A minibinder against septicolysin, swap by swap

We begin with a helical minibinder of 75 residues, which lays its third and fourth helices against a largely helical surface of the target, septicolysin.

The target sequence: MKLAEALARRAELTQRFQELRGRAVASARHQEGDQPDEDPGELLAEAERVAAELEELMARINATNLATEVEPGLTVTRALARRDVLRLRRDLRVDLADAGSVGQGGRFGRSEIKSVSSVDVRALRHDADALAAELRALDSRLQATNWTTEVVDG

The starting design: ESLKELLGLDDEAAEDLLDLYEKAKNGTISASEFYSQIKKLSEFFDKVKDKMSEEALEAFYEISNEIMEAYANFR

Folding the sequences together gives this model.
């Protein structure tokens, strides 16, 4: 199983568990003299099998992320953290640049005082573009890993 | 369309990849169907990866990242 497949399977098992939960809860009571649409005991037993498979898969994914490097010296685990932080750093600079750009000469900022930017908007946009490029490169290496790496036995 | 040429896909495979992207982006794909499509895509990639140019590999990784991120944005 490739890492990309395992990630998608984890999402599927998570959704399947929630579906079984909903079906089991919906079948917990029925009209007297009738039968429930489904057996909640069987639904619960199936949900337990799904939970066991999900736990094993989550452990295997985590072990694989620690054992795999997207580049020398950088594990998937650390690359994912770096990616998430790169997004935060980029988005902050975009948000600051957008906020610094909006100071239209509104006649009613505060009395007669002009609104001026507190930030260097062009520098922020330039830095955001550099972070976006770094993020794209890291995402590409992560995807290369996802499609080429076999998931280890947990 | 240019992805089709870059990836060296036949018309059917390219259409399937773009369909997966659109469904992930629009939130119209179930988790079960998404897993089924990722599994098919993984098997296909294994067969062709050694024949792909570096440019084709980069294009594949870029679109697969967009698919994965688009799917993650819809729950």
């Amino acid at each position: 199983m490739k890492l990309a497949e395992a990630l998608a399977r984890r999402a599927e098992l998570t959704q399947r568990f929630q579906e079984l939960r909903g079906r089991a809860v919906a079948s917990a009571r029925h009209q007297e003299g009738d039968q429930p649409d489904e057996d909640p005991g069987e639904l619960l037993a199936e949900a337990e099998r799904v939970a066991a498979e999900l736990e094993e898969l989550m452990a295997r994914i985590n072990a694989t992320n620690l054992a795999t490097e997207v580049e020398p010296g950088l594990t998937v685990t650390r690359a994912l953290a770096r990616r998430d932080v790169l997004r935060l750093r980029r988005d902050l600079r975009v948000d600051l640049a957008d906020a610094g750009s909006v100071g239209q000469g509104g006649r009613f900022g505060r009395s007669e005082i002009k609104s001026v930017s507190s930030v260097d908007v062009r520098a922020l946009r330039h830095d955001a573009d550099a972070l976006a490029a770094e993020l794209r490169a890291l995402d590409s290496r992560l995807q290369a890993t996802n499609w080429t790496t076999e998931v280890v036995d947990g | 369309e240019s992805l089709k040429e870059l990836l060296g896909l036949d018309d059917e495979a390219a259409e399937d990849l773009l369909d997966l992207y659109e469904k992930a982006k629009n939130g119209t794909i179930s988790a079960s169907e998404f897993y089924s499509q990722i599994k098919k895509l993984s098997e296909f990639f294994d067969k062709v990866k050694d024949k792909m140019s570096e440019e084709a590999l980069e294009a594949f990784y870029e679109i697969s990242n967009e698919i994965m991120e688009a799917y993650a944005n819809f729950r």

Whatever I say about structures and binding comes from computational prediction, and none of it has been measured in a laboratory.

The binder's third helix runs along the target's N-terminal helix, with binder Y35 lying across target E5, A8, R9 and E12. Its fourth helix meets target D139, Q143 and A144, and binder E69 forms a salt bridge with target R87. Between the two helices sits the target's W147, surrounded by binder I38, L41, S42, F45, F60 and S64. Each variant is made from, and compared with, the best design so far, which I call the current lead.

1. We start with two swaps, N to S at position 65 and A to G at position 72. N65, in the fourth helix, hydrogen bonds to target D139 and also touches Q143, while A72, in the binder's tail, has no lasting contact. The variant ranks about the same, so we keep the starting design. S65 still touches Q143 but lets go of D139. Meanwhile binder E69 is no longer close to the like charge of D139, and binder R75 reaches target L80, so small gains may offset a small loss.

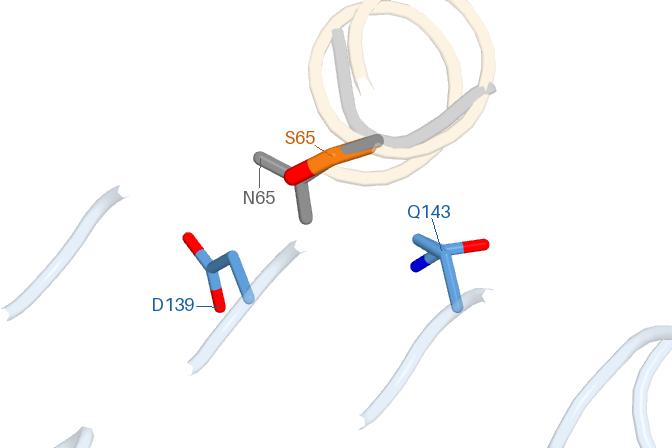
N to S at position 65 beside target D139 and Q143, with the old side chain in gray, the new one in orange and target residues in blue. Here and below, any dashes link polar atoms that lie close in one sampled model; the text follows the consensus of the predictions, so the two can differ.

2. Now take F to Y at position 60, a fourth-helix ring that rests against target W147. This variant is expected to be a far weaker binder. Y60 has no stable contact with the target, and although binder Y61 now reaches W147, binder S64 loses its hydrogen bonds to Q143 and W147. The added hydroxyl probably fits poorly in a tight, nonpolar space and disturbs the pocket around the tryptophan.

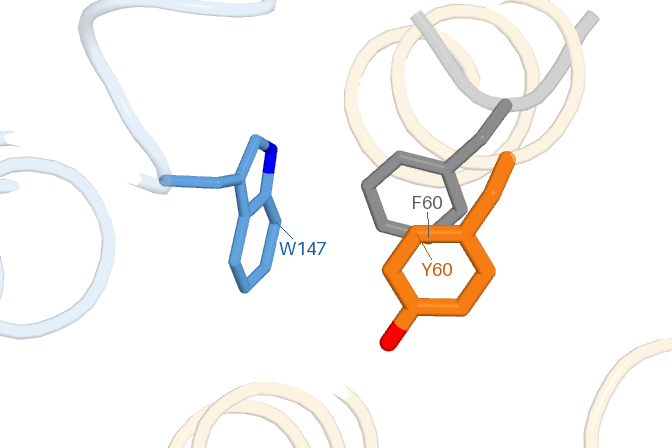
F to Y at position 60, shown with target W147.

3. One helical turn along is S to H at position 64. The serine lies against target W147 and hydrogen bonds to both it and Q143. With histidine, the design ranks far worse. The prediction cannot place the binder reliably, so there are no new contacts to interpret. My inference is that the ring is too bulky here and cannot reproduce the bonds of a small hydroxyl group.

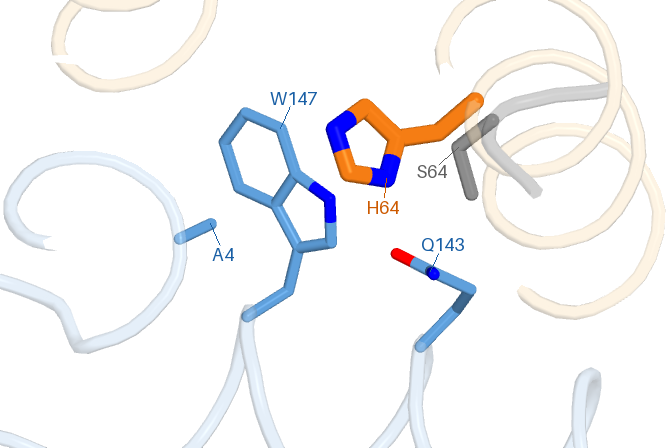
S to H at position 64, with target A4, Q143 and W147.

4. Consider M to F at position 68, where the methionine reaches from the fourth helix to target A4. The variant ranks better and becomes the current lead, so F68 is carried forward. The phenylalanine keeps the A4 contact, and binder Y61 gains one with target W147. A rigid, flat ring may cover the surface around the small alanine more snugly than a flexible methionine does.

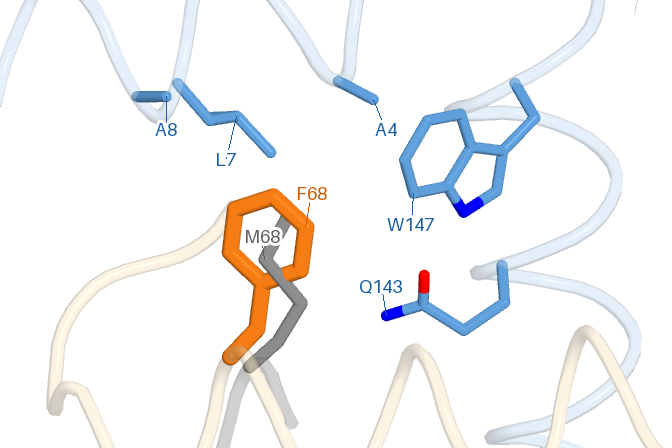
M to F at position 68 among target A4, L7, A8, Q143 and W147.

5. Over in the third helix we have F to A at position 45, another ring in contact with target W147. The prediction is for a much weaker binder. A45 no longer holds any contact with the target, though binder I38 picks up target E5. A methyl group presumably leaves a gap where the ring formed one wall of the tryptophan's pocket.

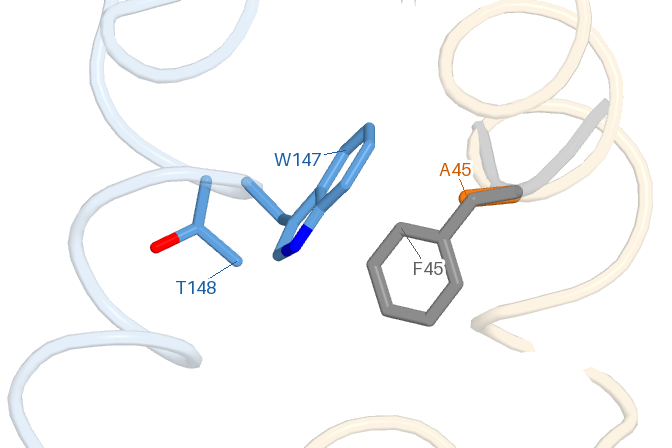
F to A at position 45, next to target W147 and T148.

6. This variant pairs Y to D at position 61 with R to S at position 75. Y61 lies against target Q143, A144 and W147, whereas R75, the binder's terminal residue, has no settled partner. Together the swaps rank far worse. D61 retains Q143 and A144 but loses W147, S75 stays free, and binder N65 drops its hydrogen bond to target D139. I suspect the exchange of a ring for a charge beside the tryptophan, though this variant does not separate the two swaps.

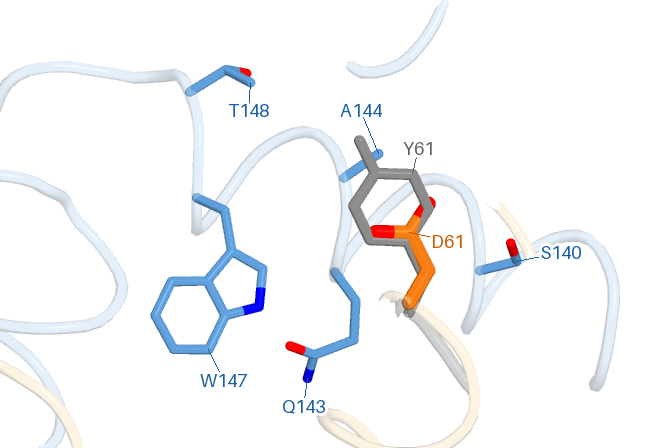
Y to D at position 61, with target S140, Q143, A144, W147 and T148.

7. Next is N to G at position 73, a tail residue with no consistent target contact. The ranking is essentially unchanged, and the current lead stays. Glycine makes no contact either, which suggests that the asparagine side chain adds little to the interface.

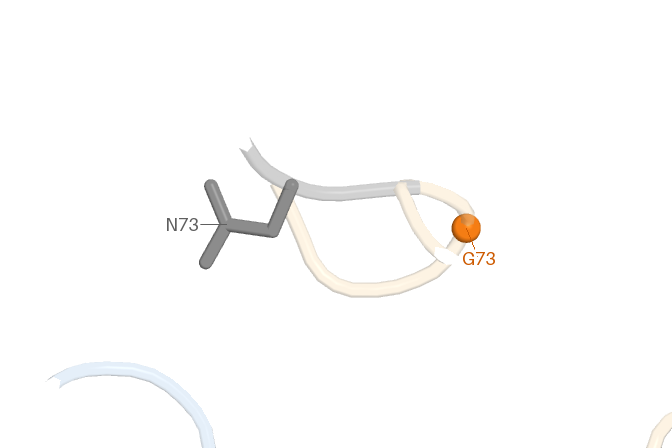
N to G at position 73, with the old binder overlaid on the new pose and no target residue near enough to draw.

8. What about R to E at position 75, which reverses the charge of a tail residue that has no regular partner on the target? The variant is expected to bind about as well as the current lead and is not kept. Glutamate finds no partner either, so the sign of this charge probably matters little.

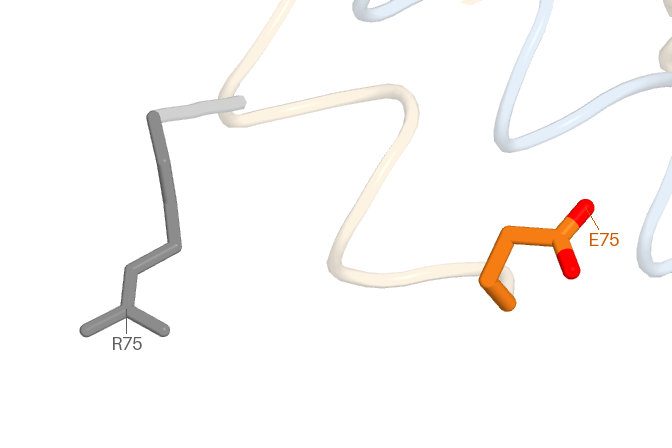
R to E at position 75, with the old binder superimposed on the new pose and no target residue within drawing range.

9. Two third-helix swaps come together, A to G at position 31 and L to A at position 41. A31 touches target E12 and Q15, and L41 touches target W147. The result ranks level with the current lead, which we retain. G31 has a backbone hydrogen bond to Q15, A41 still reaches W147, and binder F45 adds a contact with target T148. The interface seems able to settle around these smaller side chains.

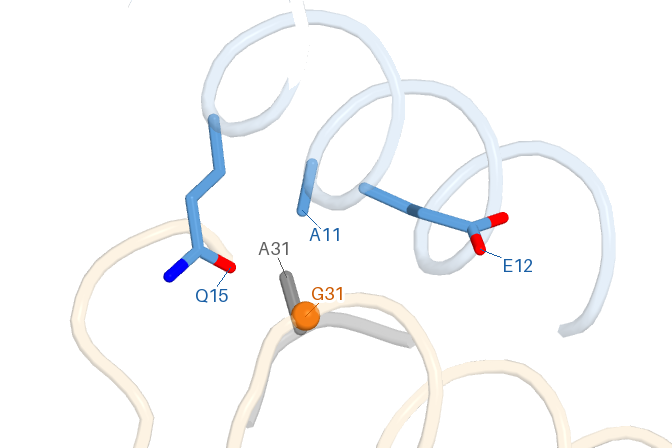
A to G at position 31, facing target A11, E12 and Q15.

10. Here we combine K to F at position 39 with F to E at position 68. K39, in the third helix, only grazes target E5, while F68 sits against target A4. This design ranks far worse, and no dependable bound arrangement emerges. A carboxylate against the nonpolar patch around A4 is a plausible cause, but the new ring at position 39 could also contribute.

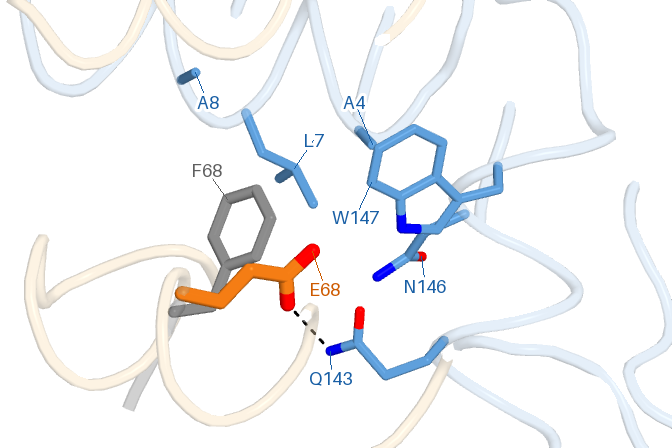
F to E at position 68, with target A4, L7, A8, Q143, N146 and W147.

11. Back in the tail, we have N to V at position 73 and R to N at position 75. Neither old residue stays in contact with the target. The variant is expected to be a stronger binder, and both swaps join F68 in the current lead. V73 rests against target L7, while N75 touches target V76 and L80 and hydrogen bonds to N146. Between them, binder F74 gains a backbone hydrogen bond to target R10. Binder I38 loses target A4, but anchoring the tail apparently outweighs that.

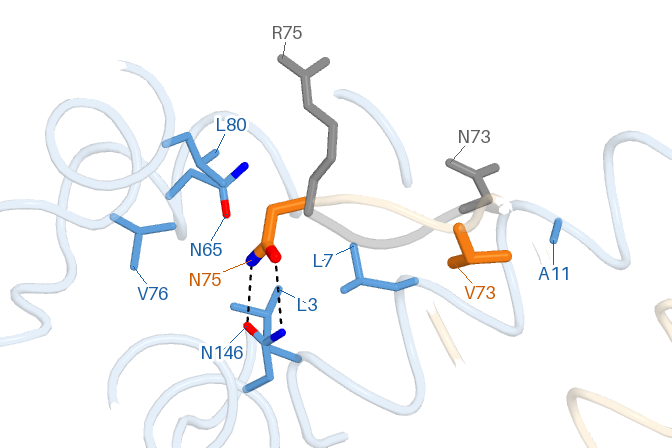
N to V at position 73 and R to N at position 75, with target residues including L7, V76, L80 and N146.

12. Now come F to L at position 44 and Y to F at position 61. F44, in the third helix, does not engage the target, whereas Y61 meets target Q143, A144 and W147. The ranking hardly moves, and neither swap is adopted. L44 stays out of the interface and F61 keeps the tyrosine's partners, suggesting that the ring matters more than its hydroxyl.

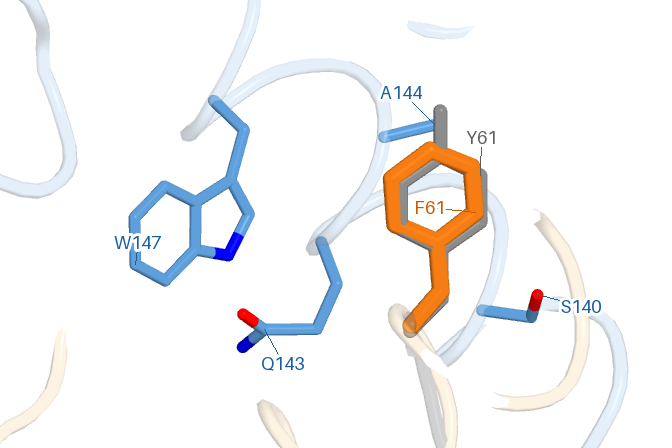
Y to F at position 61, beside target S140, Q143, A144 and W147.

13. Take A to P at position 31, where alanine touches target E12 and Q15 and has a backbone hydrogen bond to Q15. Predicted binding is much the same, so the current lead stands. Proline touches Q15 but gives up E12 and the hydrogen bond, while binder I38 regains target A4. Proline is often tolerated near the start of a helix, and the lost contacts are probably minor.

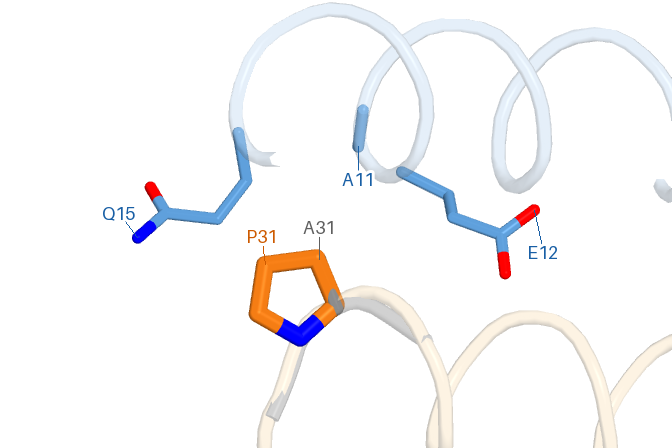
A to P at position 31, with target A11, E12 and Q15.

14. This variant carries D to E at position 19 and E to D at position 58. D19, in the second helix, is outside the interface, while E58, in the fourth, hydrogen bonds to target S140 in the current lead. The pair ranks about the same and is set aside. E19 makes no contact, and the shorter D58 merely brushes S140. That hydrogen bond appears to be worth little, perhaps because water can replace it.

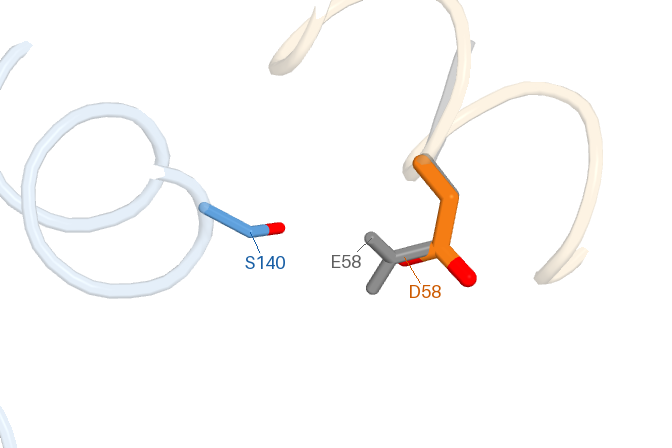
E to D at position 58, near target S140.

15. We turn to F to Y at position 34 together with N to D at position 65. F34 contacts target A8 from the third helix, and N65 lies against target D139 and Q143. A weaker binder is expected this time. Both new residues keep those neighbors, but D65 puts a negative charge beside D139, and binder N75 loses target V76 and its hydrogen bond to N146. Repulsion is a likely explanation, although I cannot rule out the hydroxyl at position 34.

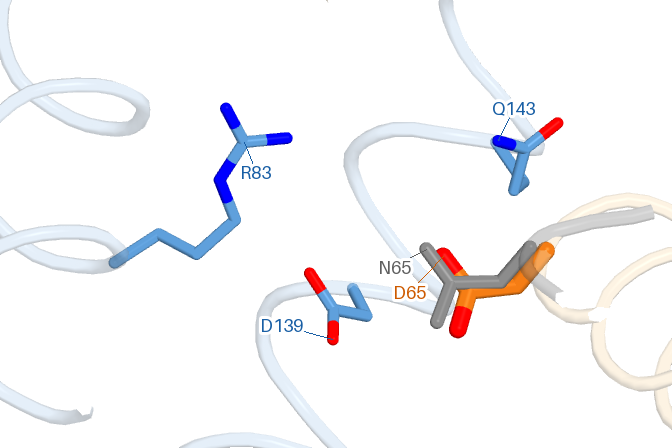
N to D at position 65, with target R83, D139 and Q143.

16. Here is Y to F at position 61 by itself, replacing the tyrosine that touches target Q143, A144 and W147. It ranks on a par with the current lead, and Y61 stays. Phenylalanine preserves those contacts, and binder I38 picks up target A4. With the swap isolated, we can infer more firmly that the hydroxyl is dispensable.

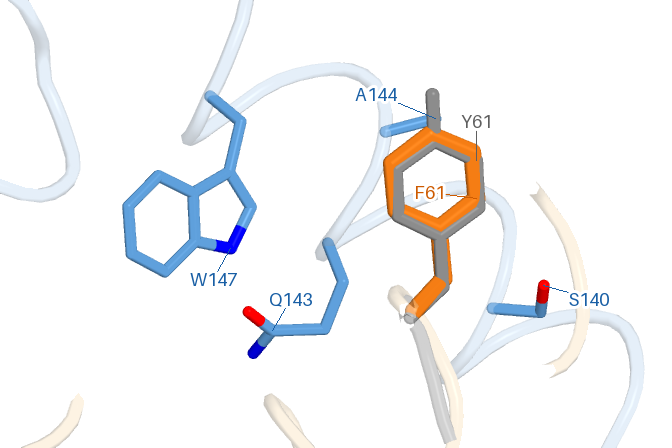
Y to F at position 61, shown against target S140, Q143, A144 and W147.

17. Now Y to F at position 61 is joined by F to H at position 74. Y61 has the partners just described, and F74 makes the tail's backbone hydrogen bond to target R10. The combination ranks worse. F61 keeps its contacts, but H74 comes away from the target, V73 loses target L7, and N75 loses target V76 and L80. Since the swap at position 61 is neutral alone, histidine is the likely cause. The phenylalanine side chain may help hold the tail in position.

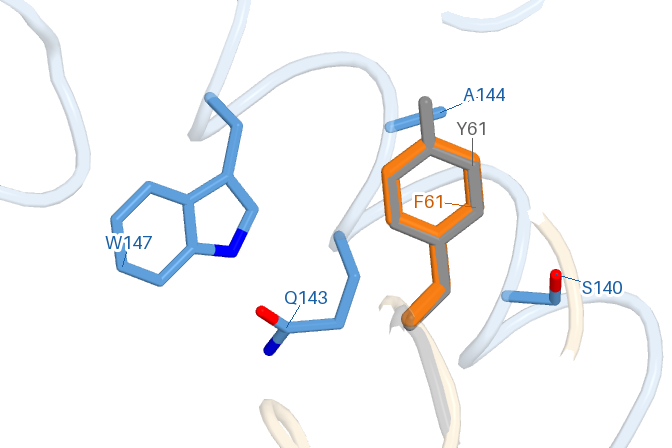
Y to F at position 61, with target S140, Q143, A144 and W147 drawn around it.

18. Consider N to R at position 75, which restores the starting residue while keeping V73. N75 touches target V76 and L80 and hydrogen bonds to N146. This variant is expected to be a weaker binder. Arginine only skims target L7, R10, N65 and L80, and the bond to N146 is gone. So asparagine makes its own contribution, probably because its short, neutral amide fits a site that a long, charged side chain does not.

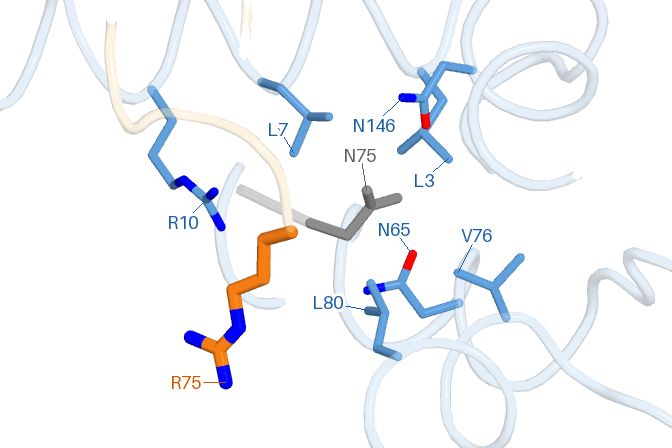
N to R at position 75, with target residues including L7, R10, N65, V76, L80 and N146.

The best design overall is variant 11, which carries M to F at position 68, N to V at position 73 and R to N at position 75. It ranks far better than the starting design, and its interface is predicted with confidence.

Its sequence: ESLKELLGLDDEAAEDLLDLYEKAKNGTISASEFYSQIKKLSEFFDKVKDKMSEEALEAFYEISNEIFEAYAVFN

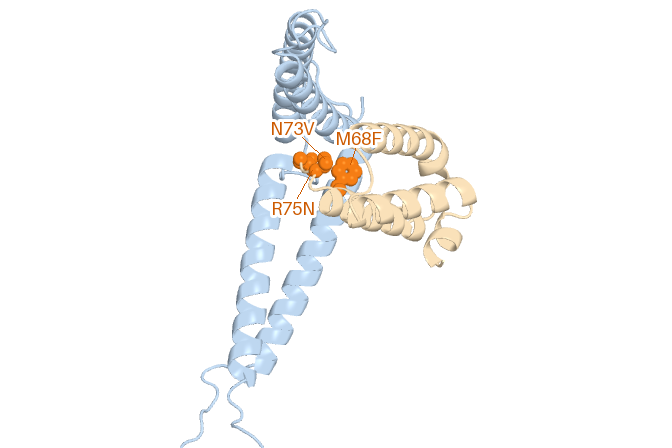
The whole final complex, with the target in pale blue, the binder in pale orange and the side chains that differ from the start as orange spheres.

So what does this target want from a binder? The predictions favor, above all, a close-fitting pocket around target W147. On the binder, that means phenylalanines at positions 45 and 60, a small hydrogen-bonding serine at 64, and an aromatic ring, either tyrosine or phenylalanine, at 61. They prefer phenylalanine to methionine at 68, where it touches target A4 and, in the final design, W147 too.

They also favor an anchored tail, with a nonpolar valine at 73 against target L7, phenylalanine at 74 with its backbone bond to target R10, and asparagine at 75 reaching target V76, L80 and N146. Binder positions 19, 31, 41, 44, 58 and 72 tolerate the swaps tried, and 65 accepts serine.

The predictions argue against shrinking position 45, adding a hydroxyl at 60, putting a bulky ring at 64, or loosening the anchored tail with histidine at 74 or arginine at 75. Acidic side chains at 61, 65 and 68 also look best avoided, though each appears only alongside a second swap.